The target is large ribosomal subunit protein uL10 from the Patescibacteria group: MAITRKKKEEVVAKVRGIAKDAATIVFANFKGLTVAEATEMRKALRTENIGYAVVKKSLIRRGLEEAKFEGTAPELEGEIALVWGKDELGPARALAVFVKKFGEHLAFAGGVFGGKFVGKEEIASIAAIPGLDTLRAQFVQLINSPLQRFAVVLSERAKQSAQG

The starting binder is an 81-residue minibinder: GNYTFDAEIYEYDKDSPQVKGYELEEYTNGIFEVDFYEDYNDELIAYLVEDGDDTVTLFKFKSEDDMEVFMDMVKDIVESQ

The site has a nonpolar patch around target V35, met by binder loop residues P17 to V19 and by binder Y47 and V56. Binder strand 2 makes a backbone hydrogen bond with target V54, and acidic binder side chains face target K7, R42, K43 and R46. All structures and effects on binding are computed, not measured. Each mutant of the binder is built from and compared with the baseline, the best design so far, and its mutations carry forward only where stated.

K14I is predicted to bind worse. Binder K14 sits in the loop and only grazes target T34 and A36, yet with isoleucine the binder cannot be placed reliably. Such marginal contacts do not explain the loss.

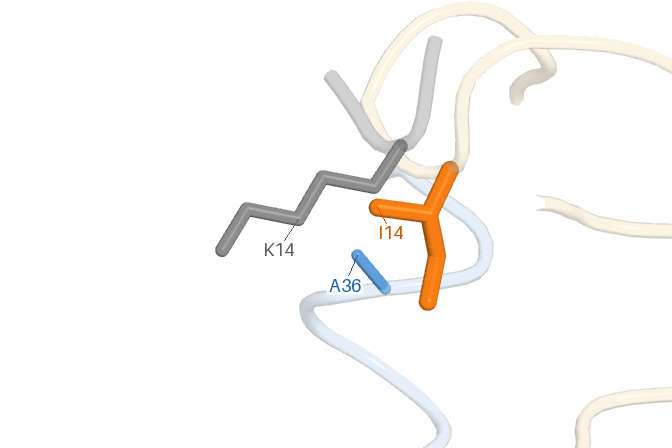
K14I beside target A36, with the old side chain in gray, the new one in orange and the target in blue. In every panel, a dashed line is a polar contact in that particular model; a bond that most other predictions lack is treated as absent in the text.

T28Q, in strand 2, leaves predicted affinity about the same. Glutamine rests against target R46 as threonine does. The pose shifts, so that binder K14 and S16 gain backbone hydrogen bonds to the target while P17, Q18 and V19 lose contacts, apparently an even trade.

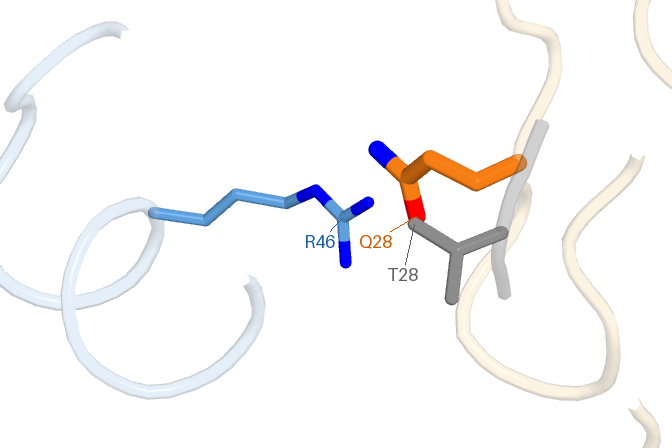
T28Q next to target R46.

With P17D, predicted affinity is much lower. The loop proline lies against target V35 and shares a backbone hydrogen bond with it, whereas the mutant has no dependable binding mode. A charge is probably costly to bury against valine.

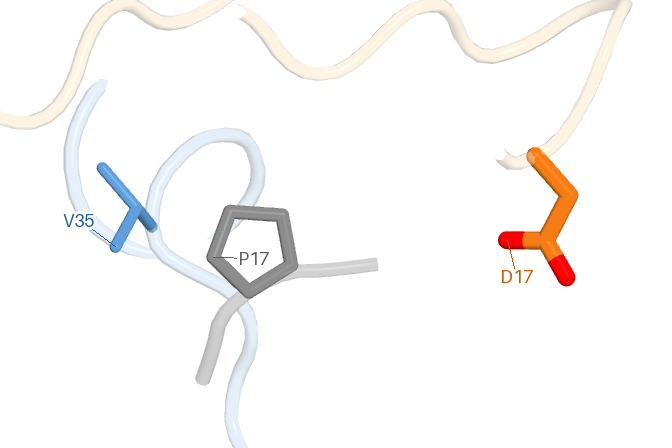
P17D near target V35, overlaid on the baseline pose.

G21I is predicted to be harmful. The loop glycine has only a glancing contact with target V54, and the mutant's placement is uncertain. The loop may need a backbone shape that glycine adopts more easily than isoleucine.

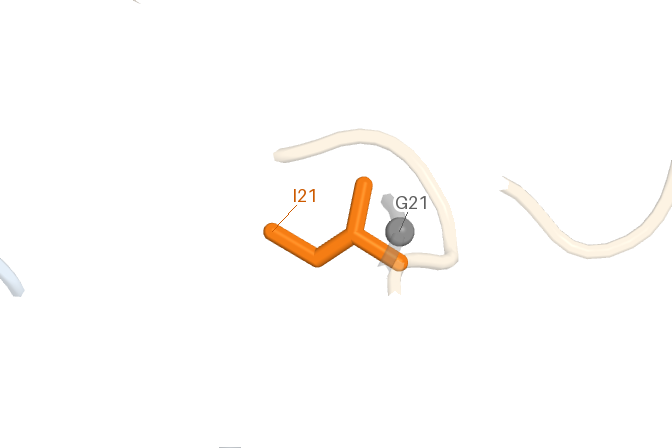
G21I, with no target residue close enough to draw.

K14G is predicted to be harmless. Glycine makes no consistent target contact, while binder E23 gains contact with target A53 and V54, and binder Y37 with V54. The lysine side chain thus seems dispensable here, which suggests that K14I suffers from isoleucine's branched bulk.

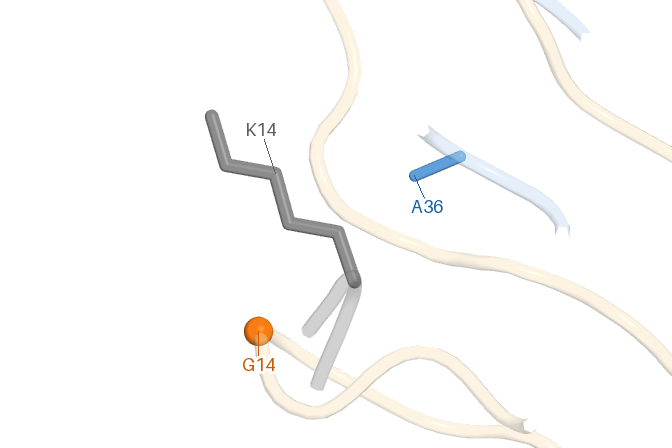
K14G beside target A36.

V19F lowers predicted affinity. Binder V19 nestles against target F30 and V35, and its backbone bonds to that of target L33. Phenylalanine yields no trustworthy complex, possibly because the ring is too large for this space.

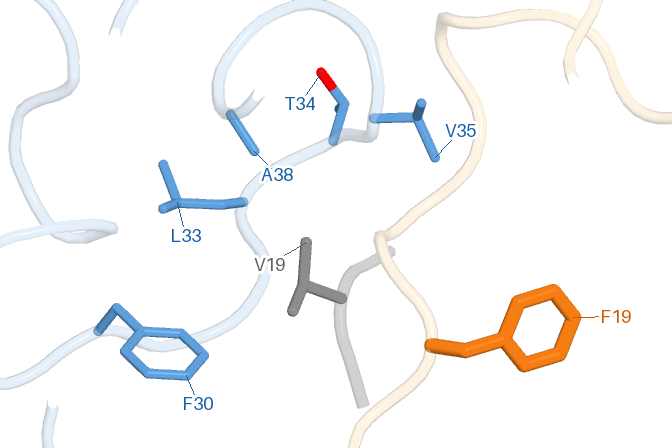
V19F among target F30, L33, T34, V35 and A38.

P17L is predicted to bind far better and becomes the baseline. Leucine keeps both the packing and the backbone bond with target V35. Binder K14 now also touches V35 and forms backbone bonds with target V35 and A36, although contacts with target F30 and T39 are lost. Removing the proline ring plausibly lets the loop settle while keeping a nonpolar group against the valine.

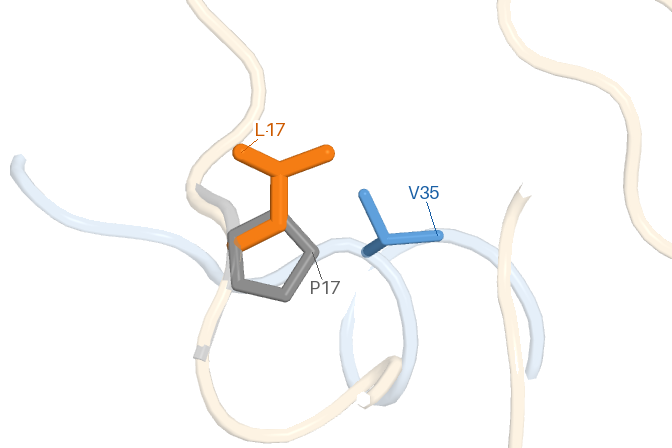
P17L against target V35.

D15S makes little difference to predicted affinity. Either residue at this loop position merely brushes target T34 and A36. Binder T28 loses its contact with target R46 at no evident cost.

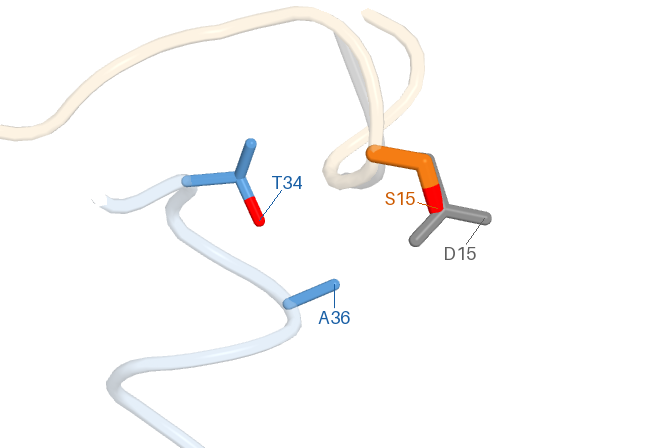
D15S near target T34 and A36.

Together, E25D and T28Y in strand 2 are predicted to be helpful, and both join the baseline. Binder D25 retains the salt bridge to target K7 and remains near the like charge of target E10. Binder Y28 takes over the contact with target R46. An aromatic ring may offer arginine a broader surface, but the partners are unchanged and neither mutation can be credited alone.

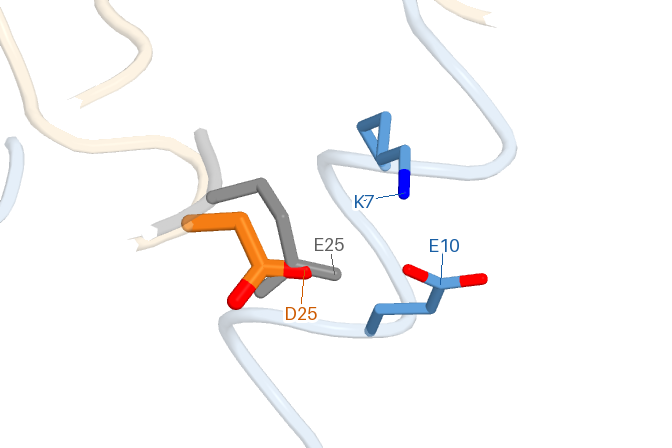
E25D with target K7 and E10.

The double mutant L24D and E33T is predicted to bind far worse. In the baseline, binder L24 in strand 2 skims target K7 and V11, and binder E33 in strand 3 forms salt bridges with target R42 and R46. The mutant cannot be positioned with confidence. Threonine cannot make those bridges and aspartate puts a charge at a formerly nonpolar position, so either or both could be responsible.

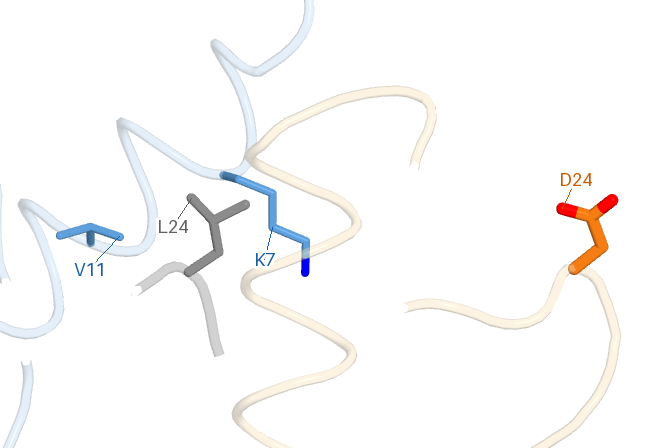
L24D near target K7 and V11, overlaid on the baseline pose.

Predicted affinity is lower with E38D, in strand 3. Glutamate forms a salt bridge with target K56, whereas aspartate lies against target I3. The charge is the same, but the shorter side chain appears unable to reach a basic partner.

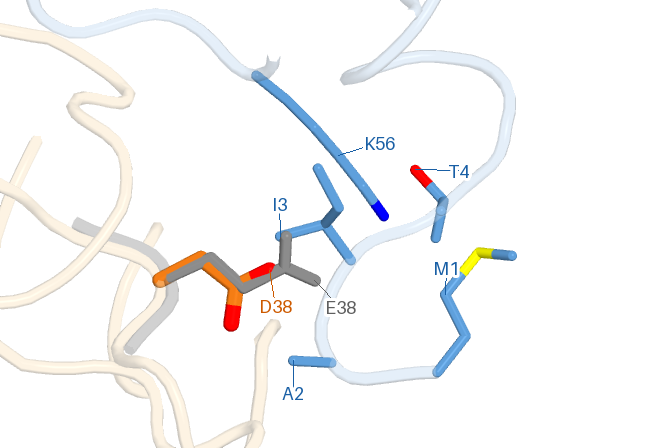
E38D with target K56 and M1 to T4.

L17K is predicted to be very harmful. Leucine's contact and backbone bond with target V35 give way to a poorly defined complex. Taken with P17D, this suggests that neither sign of charge suits the position.

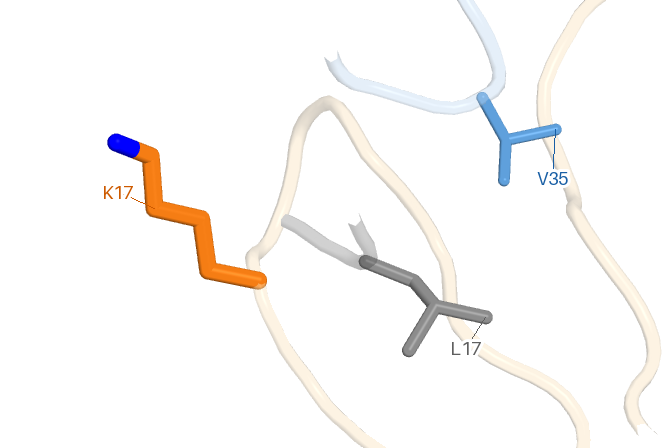
L17K near target V35, overlaid on the baseline pose.

Combining L17P with E33A sharply lowers predicted affinity. The mutations remove the leucine on target V35 and the carboxylate that bridges target R42 and R46, and no reliable pose emerges. The gain from P17L makes proline a likely contributor, but alanine's share is unknown.

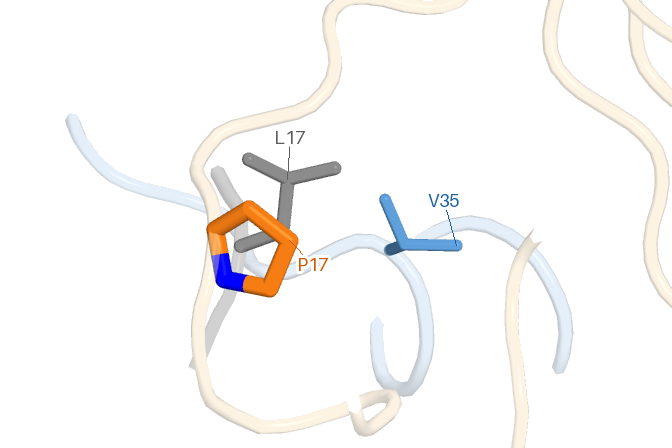
L17P beside target V35, overlaid on the baseline pose.

D51N, in a loop, is predicted to bind about as well as the baseline. The salt bridge to target K43 becomes a hydrogen bond, and binder D25 adds packing against target K7. A neutral polar partner seems sufficient for K43.

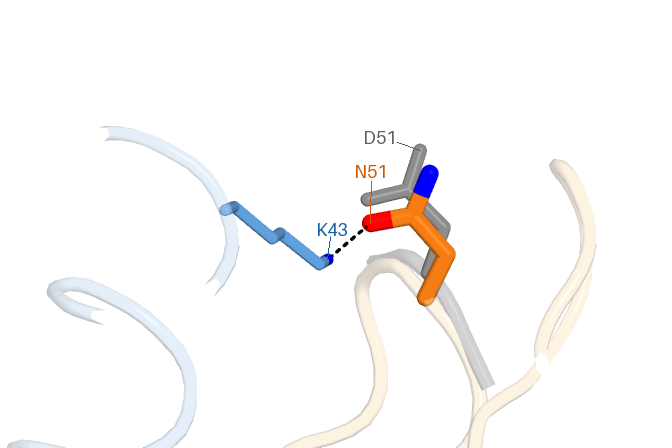
D51N facing target K43.

For Q18W, predicted affinity is far lower. The loop glutamine sits against target G32, while the tryptophan mutant finds no convincing placement. The indole may be too bulky where the two loops run close together.

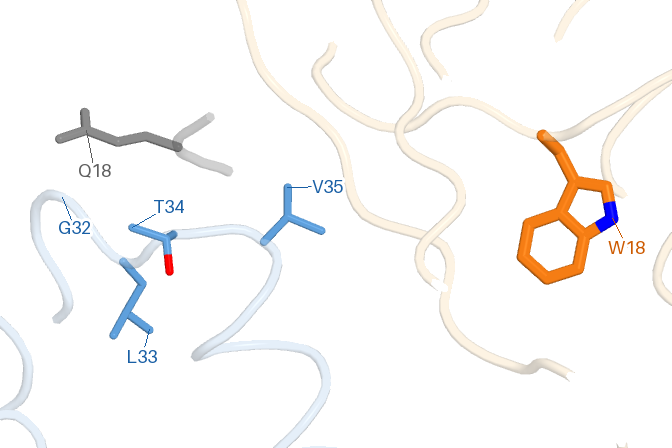
Q18W along target G32 to V35, overlaid on the baseline pose.

D15S, now on the baseline carrying E25D and T28Y, raises predicted affinity and is kept. Serine still only brushes target T34 and A36, while binder D25 gains packing against target K7. D51N shows the same gain without benefit, so the contacts do not explain why this previously neutral mutation helps.

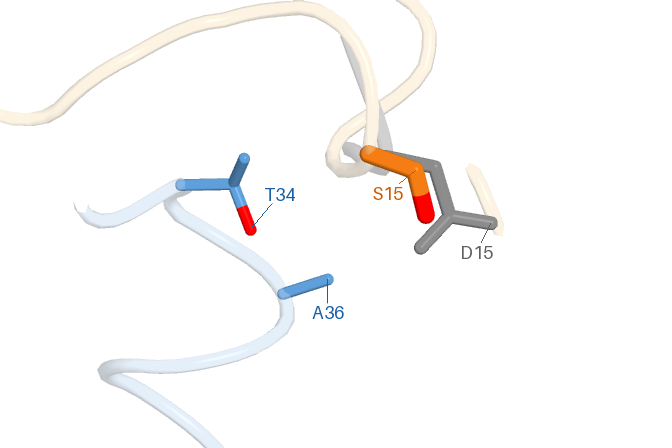
D15S beside target T34 and A36.

Y47F, in strand 4, is predicted to bind worse. Both rings contact target V35. The tyrosine hydroxyl appears to matter, though no target contact shows why.

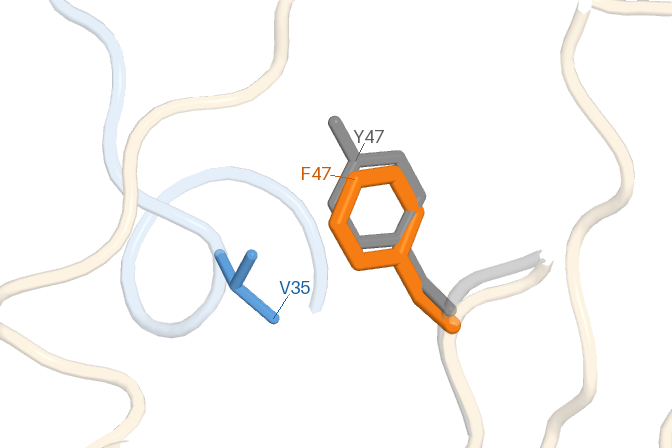
Y47F against target V35.

Pairing K14L with D35K is predicted to be very harmful. Binder L14 still touches target V35 and A36 but keeps a backbone bond only to A36. In strand 3, binder D35 scarcely reaches target R42, whereas K35 presses a positive charge against it. Binder Y37 loses its hydrogen bond to R42, and binder L44 and E64 gain contact with target T4. Repulsion and a loosened loop are both plausible causes, and this mutant does not separate them.

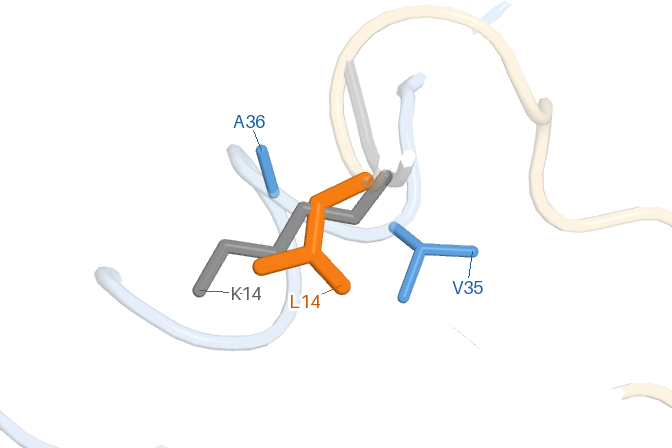
K14L with target V35 and A36.

The best design overall carries D15S, P17L, E25D and T28Y, has a confidently modelled interface, and is predicted to bind far better than the start: GNYTFDAEIYEYDKSSLQVKGYELDEYYNGIFEVDFYEDYNDELIAYLVEDGDDTVTLFKFKSEDDMEVFMDMVKDIVESQ

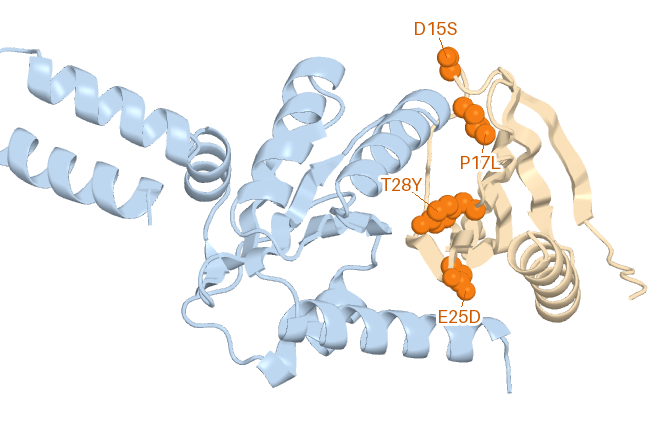
The whole final complex, with the target pale blue, the binder pale orange and the side chains from D15S, P17L, E25D and T28Y as orange spheres.

Against this target, the predictions favor a binder loop whose backbone bonds to target L33, V35 and A36, with nonpolar side chains gathered around V35. On the binder, that means leucine at 17 above all, valine at 19 and tyrosine at 47, alongside V56. Glycine is preferred to isoleucine at 21, and serine at 15 helps in one of the two backgrounds tried.

They also favor acidic partners for the target's basic residues. Binder E23, E26 and E33 surround target R42 and R46, and binder D25 and Y28, supported only as a pair, meet target K7 and R46. Binder position 38 prefers the longer glutamate, which pairs with target K8 in the final design, while 51 accepts aspartate or asparagine.

The predictions disfavor a charge or proline at binder position 17, large aromatics at 18 and 19, and isoleucine at 14. On the evidence of double mutants alone, they also argue against removing binder E33, putting aspartate at 24, or placing a lysine beside target R42.